The target is a DUF4440 domain-containing protein from Actinomycetes. Its binding site combines an exposed helical surface with neighboring loops, mixing small residues, acidic side chains and a hydrophobic patch.

Target sequence: MKMLDTLTEVLDAWKSAVDAHDPERVAEQFTEDAIFQGLHPYSVGRDGVAAYYGSQPRGMTADYRIVETRRLAEDVLLGHADVDFGFTDRPTLPVHLSVVVRRDGDRWLIAHYQVSRL

The starting binder is a helical miniprotein of 93 residues: GLDALMARVRQVVADASSPEEKQFVRQYALPEKLAKADRQREAVRRSGLSGSARRRARRRLDRMLGRFFANILEQYRVFRANGGNREALRRFQ

The two are predicted to dock like this:
Amino acid sequence: MKMLDTLTEVLDAWKSAVDAHDPERVAEQFTEDAIFQGLHPYSVGRDGVAAYYGSQPRGMTADYRIVETRRLAEDVLLGHADVDFGFTDRPTLPVHLSVVVRRDGDRWLIAHYQVSRL
Amino acid sequence: GLDALMARVRQVVADASSPEEKQFVRQYALPEKLAKADRQREAVRRSGLSGSARRRARRRLDRMLGRFFANILEQYRVFRANGGNREALRRFQ
Repeated sequence: MKMLDTLTEVLDAWKSAVDAHDPERVAEQFTEDAIFQGLHPYSVGRDGVAAYYGSQPRGMTADYRIVETRRLAEDVLLGHADVDFGFTDRPTLPVHLSVVVRRDGDRWLIAHYQVSRL
Repeated sequence: GLDALMARVRQVVADASSPEEKQFVRQYALPEKLAKADRQREAVRRSGLSGSARRRARRRLDRMLGRFFANILEQYRVFRANGGNREALRRFQ
């Protein structure tokens, strides 16, 4: 599977869970030891991911476009994306997202997630 | 701890009176999130886990839920400090 297809599959699963306001399913797209840096707070592990997304308002959505890809190793990919977080009660928040995905058994999972504001 | 954080969120729900406060409660789905947290804690209590494994699962869940409700309370604090303006909450995305 090409790098772009792999990253798209992972980010689509992430987006689907975010849009559904399903923080446990969002966390399932991450490795057990993932480093997660949203705008705030910083955390390690799936529990931090679930706590972050679960504390967001309902109706938050993510729309992404992958801009850059790199293969760092046979089983490690880097993706860089533009992301718009949409809301029903506040303006869209554009960010840059960098993810590192790692193959973990039969799945590709996010091992590192870093957001920055534009 | 977690019990105190959840009690504070229950108080936010109970005290919501203005249209802005009620909308915060609805937008964040606070009653549903409290009920889900109660179900998750009960599921650990009823699990077939050994005593040590159950204690580990309880501590892990309590840490996650503590972060979760603390994040909500911080967002509520900023909301109140800004006269009920939810746009001030952008920094929490």

The binder's fourth helix lies across target Ala51, Gly54 and Ser55, while its second helix and C-terminal end meet the target loops around Pro57 and Asp89. All structures and binding effects here are inferred by computation, not observed. Each step makes one or two swaps in the parent sequence, meaning the best binder so far.

The first step changes glutamine 93 to isoleucine, and the predicted effect is negative. This terminal glutamine rests against target Phe87 and Leu93, and its backbone hydrogen-bonds to target Tyr52. Isoleucine might seem suited to those neighbors, but the variant cannot be placed reliably. Perhaps its branched shape fits poorly.

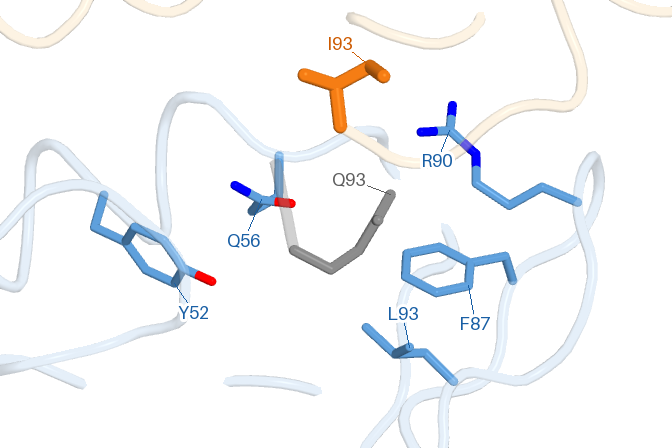
Glutamine 93 to isoleucine is overlaid on the parent pose near target Tyr52, Phe87 and Leu93, with the old side chain gray, the new one orange and target residues blue. Here and below, any dashes link polar atoms that lie close in one sampled model; the text follows the consensus of the predictions, so the two can differ.

With glutamine 27 to arginine and phenylalanine 68 to tyrosine, the design is less likely to bind, by the model. Binder Gln27, in helix 2, hydrogen-bonds to target Thr88 and the Arg58 backbone, while binder Phe68, in helix 4, covers target Ala51, Gly54 and Ser55. Both swaps add bulk, but without a dependable pose neither can be singled out.

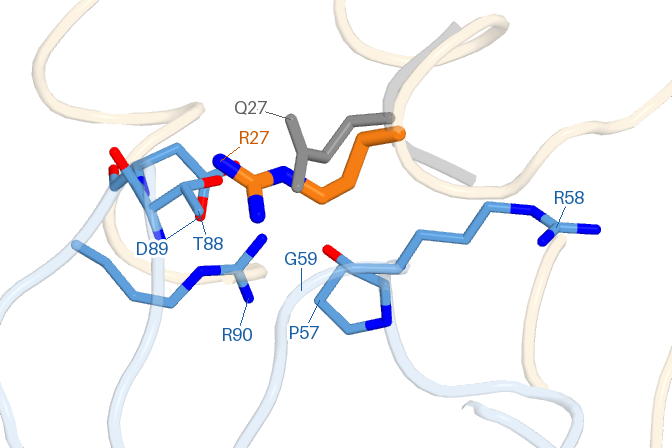
Glutamine 27 to arginine is superimposed on the parent pose beside target Arg58, Thr88 and Asp89.

Changing arginine 60 to asparagine has a negative predicted effect. The arginine reaches from helix 4 to form a salt bridge with target Asp47. The new geometry is uncertain, but a short, neutral amide cannot supply that charge pairing, which probably explains the loss.

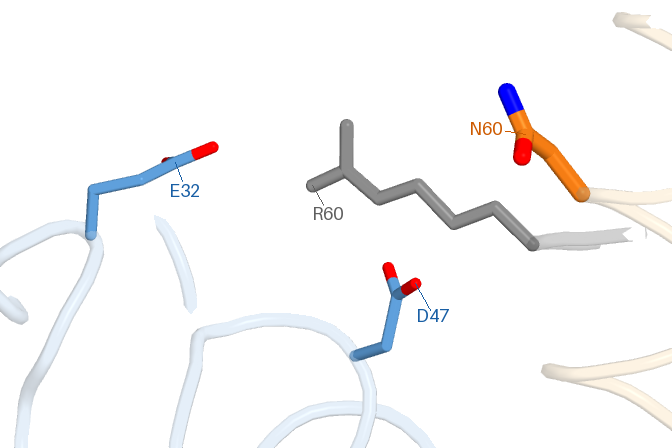
Arginine 60 to asparagine appears with target Glu32 and Asp47.

Lysine 36 to methionine, together with arginine 91 to glutamate, makes modelled binding less likely. Binder Lys36, in helix 3, forms a salt bridge with target Glu24, whereas binder Arg91, in the tail, only grazes the target. Methionine's lack of charge is a plausible cause, though no convincing complex emerges to support it.

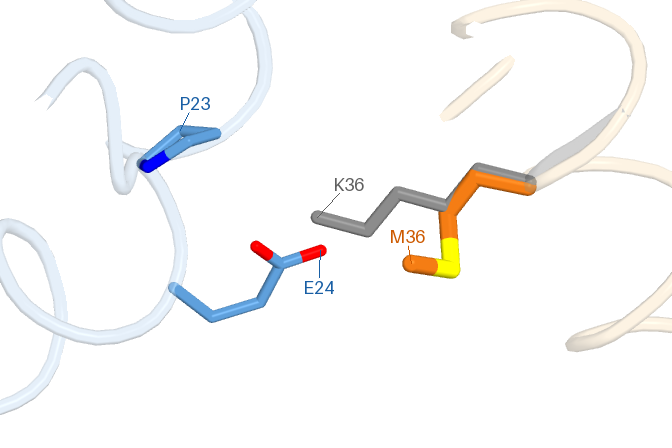
Lysine 36 to methionine is laid onto the parent pose near target Pro23 and Glu24.

The next step pairs glutamine 27 to tyrosine with phenylalanine 68 to histidine, and the prediction is negative. One swap replaces a hydrogen-bonding amide with a large ring, and the other makes the cover over the target helix more polar. Either could hurt, and the new contacts are unresolved.

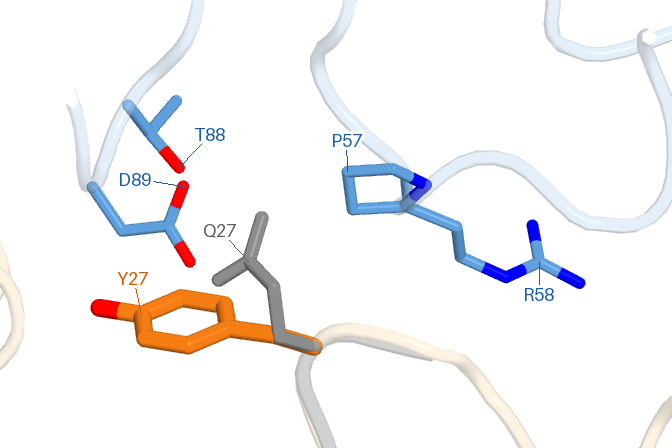
Glutamine 27 to tyrosine is overlaid on the parent pose among target Pro57, Arg58, Thr88 and Asp89.

On its own, glutamine 27 to aspartate leaves the design less likely to bind, by the model. There is no trustworthy pose, but aspartate lacks glutamine's side-chain hydrogen-bond donor and would bring negative charge close to target Asp89.

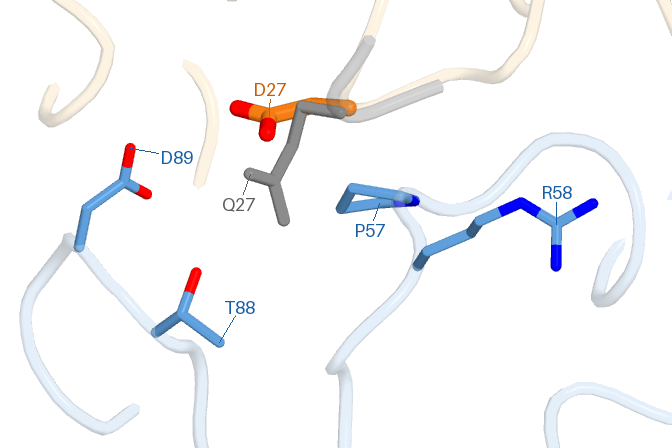
Glutamine 27 to aspartate is shown with target Pro57, Arg58, Thr88 and Asp89.

For lysine 36 to arginine plus glutamine 93 to isoleucine, the predicted effect is negative. Arginine could in principle still pair with target Glu24, although the variant's placement is unclear. Since the isoleucine is unfavorable alone, this step says little about the arginine.

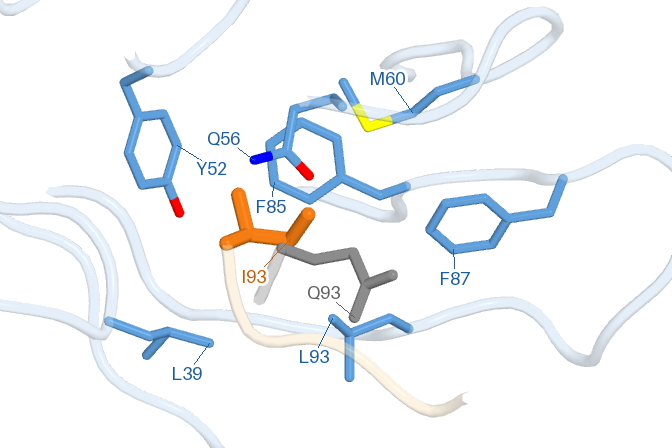
Glutamine 93 to isoleucine is drawn with target Leu39, Tyr52, Phe87 and Leu93.

Combining glutamine 27 to tyrosine with arginine 60 to serine lowers the computed likelihood of binding. The binder gives up both the amide that bonds to target Thr88 and the charge that pairs with target Asp47. What replaces those contacts, if anything, is uncertain.

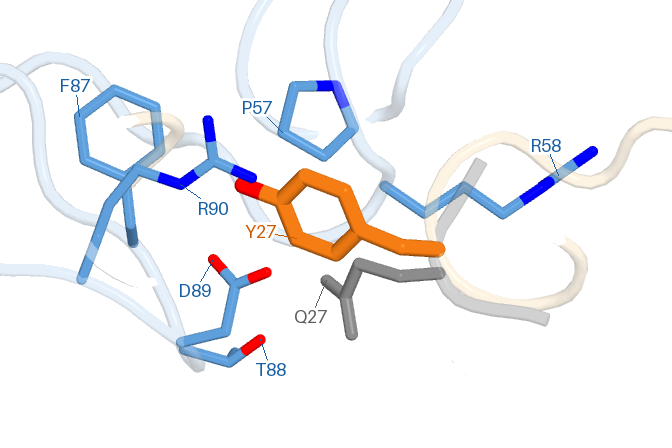
Glutamine 27 to tyrosine is superimposed on the parent pose near target Pro57, Phe87, Thr88 and Asp89.

Swapping glutamine 27 to lysine comes out negative in the prediction. Lysine might be expected to pair with target Asp89, yet no reliable arrangement appears. With aspartate also unfavorable, this position seems to tolerate neither charge well.

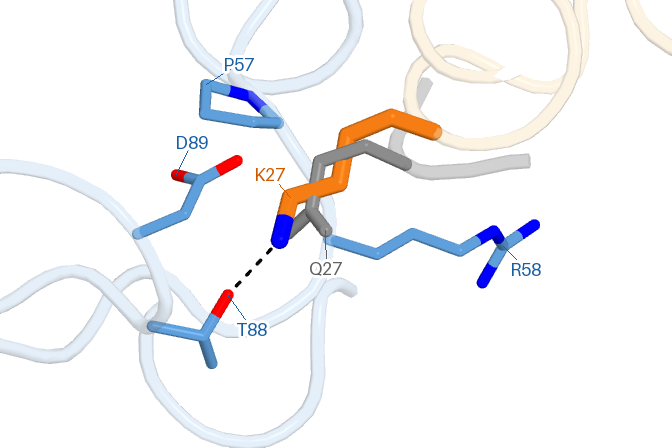
Glutamine 27 to lysine appears beside target Pro57, Arg58, Thr88 and Asp89.

With methionine 64 to asparagine and glutamate 87 to isoleucine, binding is predicted to be less likely. The methionine, in helix 4, lies against target Asp47 and Ala51, and the glutamate, in helix 5, against target Arg90 and Pro91. Shorter side chains may loosen either contact, but the pose is too doubtful to tell. The starting design remains the parent sequence.

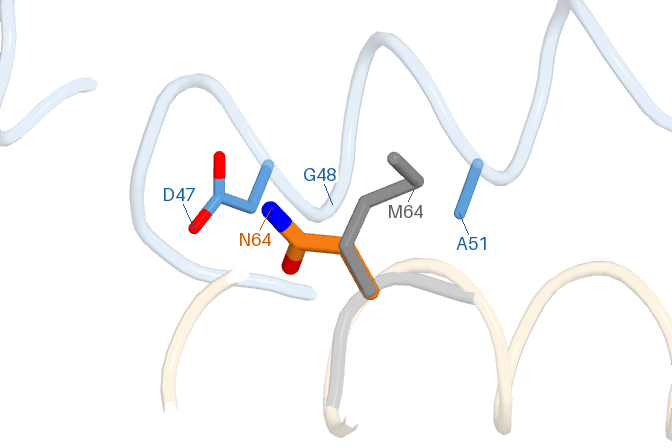
Methionine 64 to asparagine is laid onto the parent pose by target Asp47, Gly48 and Ala51.

Changing arginine 86 to phenylalanine and arginine 91 to glutamine has a positive predicted effect. Binder position 86, in helix 5, loses its salt bridge to target Asp89, but the ring lies against both Asp89 and target Arg90. Binder Gln91 stays peripheral, and binder Gln93 gains a hydrogen bond to target Gln56. Broader packing may help, as may less positive charge near the target's arginines. Both swaps enter the parent sequence.

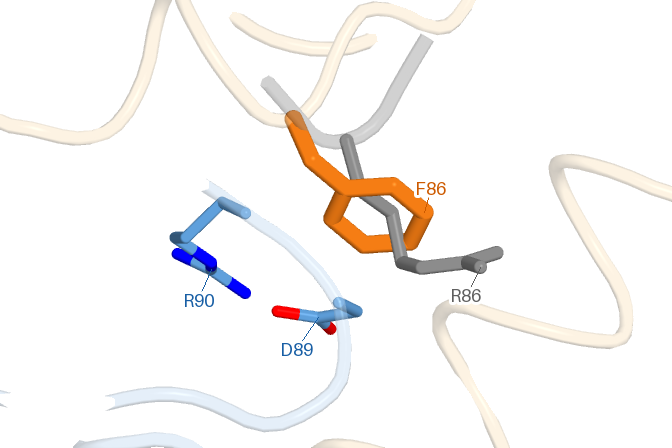
Arginine 86 to phenylalanine is shown with target Asp89 and Arg90.

Proline 31 to glutamate leaves the prediction essentially unchanged. Neither side chain makes lasting contact with the target from this spot in helix 3, and the parent sequence keeps its proline.

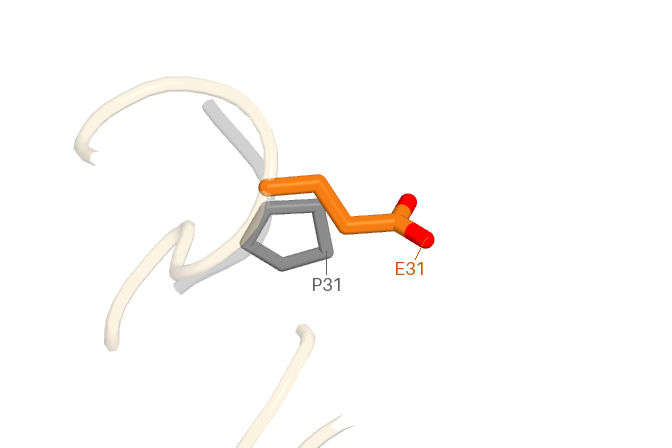
Proline 31 to glutamate is shown with no target residue near enough to draw.

After phenylalanine 68 to methionine, the design is far more likely to bind, by the model. Methionine covers the same target residues, Ala51, Gly54 and Ser55, and neighboring binder Met64 now also reaches target Ala50. So modest a change in contacts hardly explains the size of the gain, though a flexible chain may settle onto these small residues better than a rigid ring. The swap is kept.

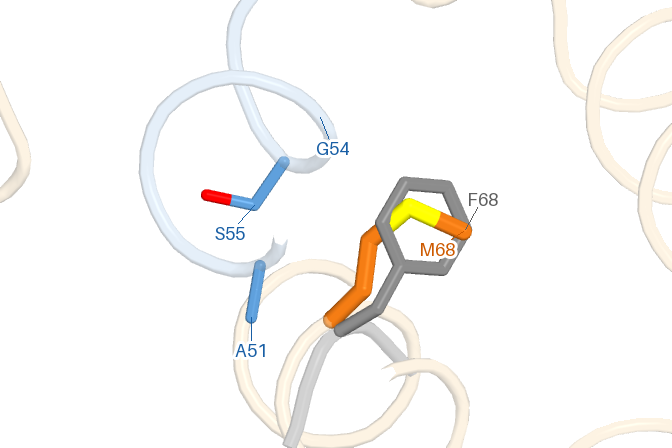
Phenylalanine 68 to methionine appears with target Ala51, Gly54 and Ser55.

Glutamine 27 to serine, made with arginine 90 to asparagine, gives a positive predicted effect. Serine retains the backbone hydrogen bond to target Arg58 and bonds to target Asp89 in place of Thr88. Binder Asn90 settles against target Leu93, which the arginine only brushed. Elsewhere, binder Tyr28 picks up target Ser55, binder Gln91 meets target His40, and binder Gln93 adds a hydrogen bond to target Tyr52. The credit cannot be divided, and both swaps are carried forward.

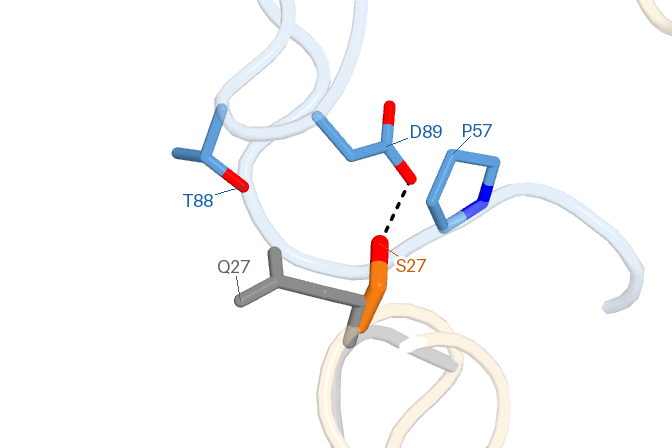
Glutamine 27 to serine is drawn with target Pro57, Thr88 and Asp89.

Taking asparagine 90 to phenylalanine makes little difference to predicted binding. The ring extends beyond target Leu93 to target Phe87, Arg90 and Pro91, but binder Ser27 and Lys33 lose some packing, and binder Gln93 loses a hydrogen bond to target Tyr52. Gains and losses may cancel, and the asparagine stays.

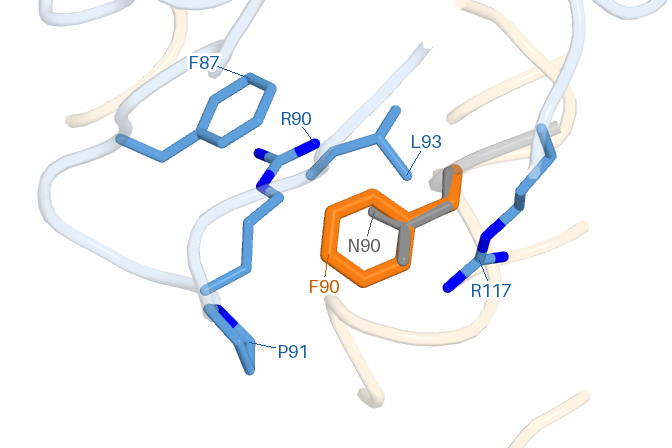
Asparagine 90 to phenylalanine is shown among target Phe87, Arg90, Pro91 and Leu93.

For serine 27 to phenylalanine with lysine 36 to asparagine, the predicted effect is strongly negative. The ring contacts target Pro57, Phe87 and Arg90 but forfeits serine's hydrogen bonds. It may also displace binder Tyr28, which loses its hold on target Gln56, Pro57 and Arg90. Meanwhile the salt bridge to target Glu24 disappears, so both swaps are suspect.

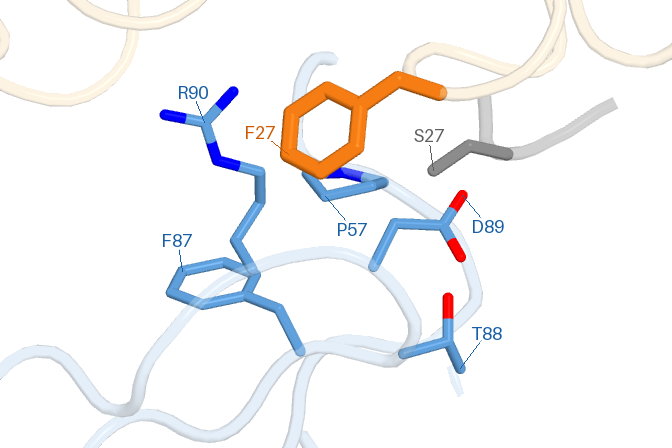
Serine 27 to phenylalanine appears with target Pro57, Phe87, Asp89 and Arg90.

Isoleucine 72 to tryptophan makes the design less likely to bind, by the model. Isoleucine, in helix 4, sits against target Ser55, which the larger tryptophan only skims, and binder Ser27 loses its packing against target Asp89. The indole probably fits poorly here, and it is not kept.

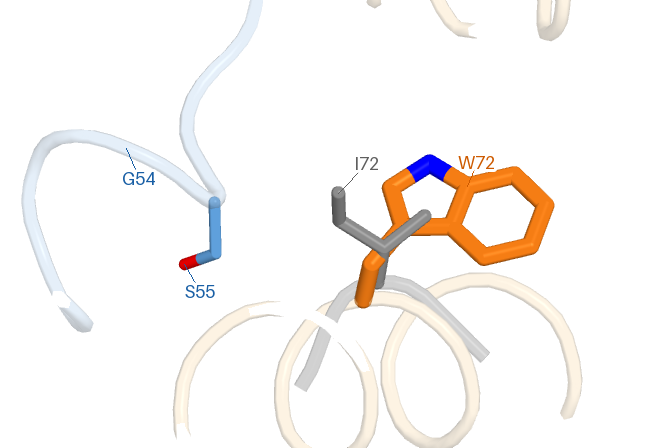
Isoleucine 72 to tryptophan is drawn beside target Gly54 and Ser55.

With methionine 64 to arginine and asparagine 71 to tyrosine, the predicted effect is about neutral. Arginine gains a salt bridge to target Glu24 but leaves target Ala50 and Ala51. Tyrosine, also in helix 4, keeps target Ser55 and adds target Pro41, Ala51 and Tyr52. The backbone of binder Phe92 gains a hydrogen bond to target Tyr52, while binder Gln91 lets go of target His40. These trades appear to balance, and the parent sequence stands.

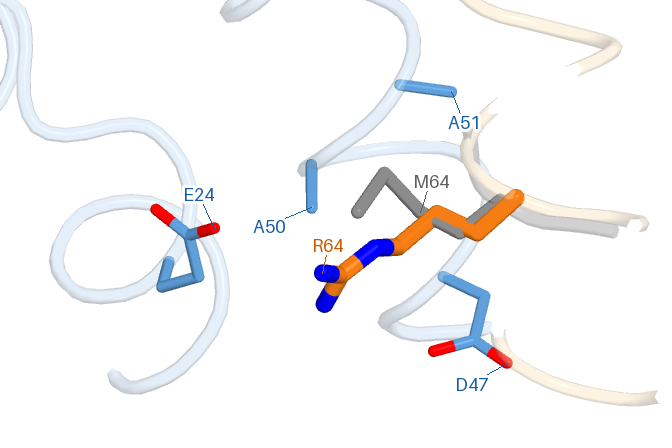
Methionine 64 to arginine is shown with target Glu24, Asp47, Ala50 and Ala51.

The best design differs from the start at Ser27, Met68, Phe86, Asn90 and Gln91. By the model it is far more likely to bind, with a confidently predicted interface.

Its sequence: GLDALMARVRQVVADASSPEEKQFVRSYALPEKLAKADRQREAVRRSGLSGSARRRARRRLDRMLGRMFANILEQYRVFRANGGNFEALNQFQ

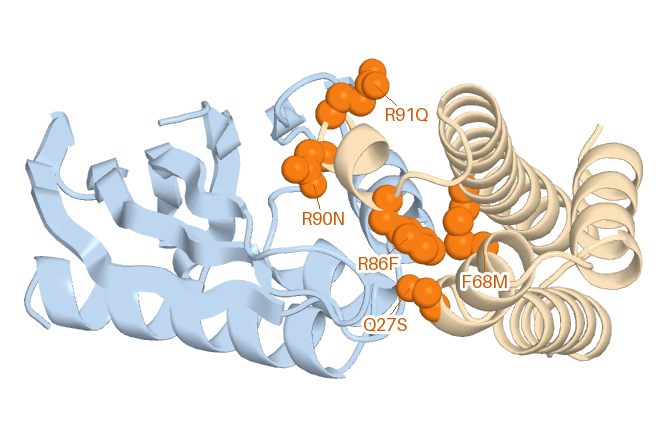
The whole final complex has the target in pale blue, the binder in pale orange and the side chains that differ from the start as orange spheres.

Against this target, the predictions favor nonpolar side chains of moderate size over the exposed helix, supplied by binder Met64, Met68 and Ile72. The evidence is clearest for Met68. Beside them, they favor positive charges at binder positions 60 and probably 36, facing target Asp47 and Glu24 respectively.

At the target loops, the predictions favor a neutral, nonaromatic hydrogen-bonding residue at binder position 27, with Tyr28 seated next to it. Glutamine is preferred to isoleucine at binder position 93, while binder Ser27, Phe86, Asn90 and Gln91 are supported only as members of paired swaps. The changes to avoid are charge, and probably rings, at binder position 27, tryptophan at 72, and loss of the flanking salt bridges. Added contact area brings no predicted gain in these variants when existing hydrogen bonds are lost along the way.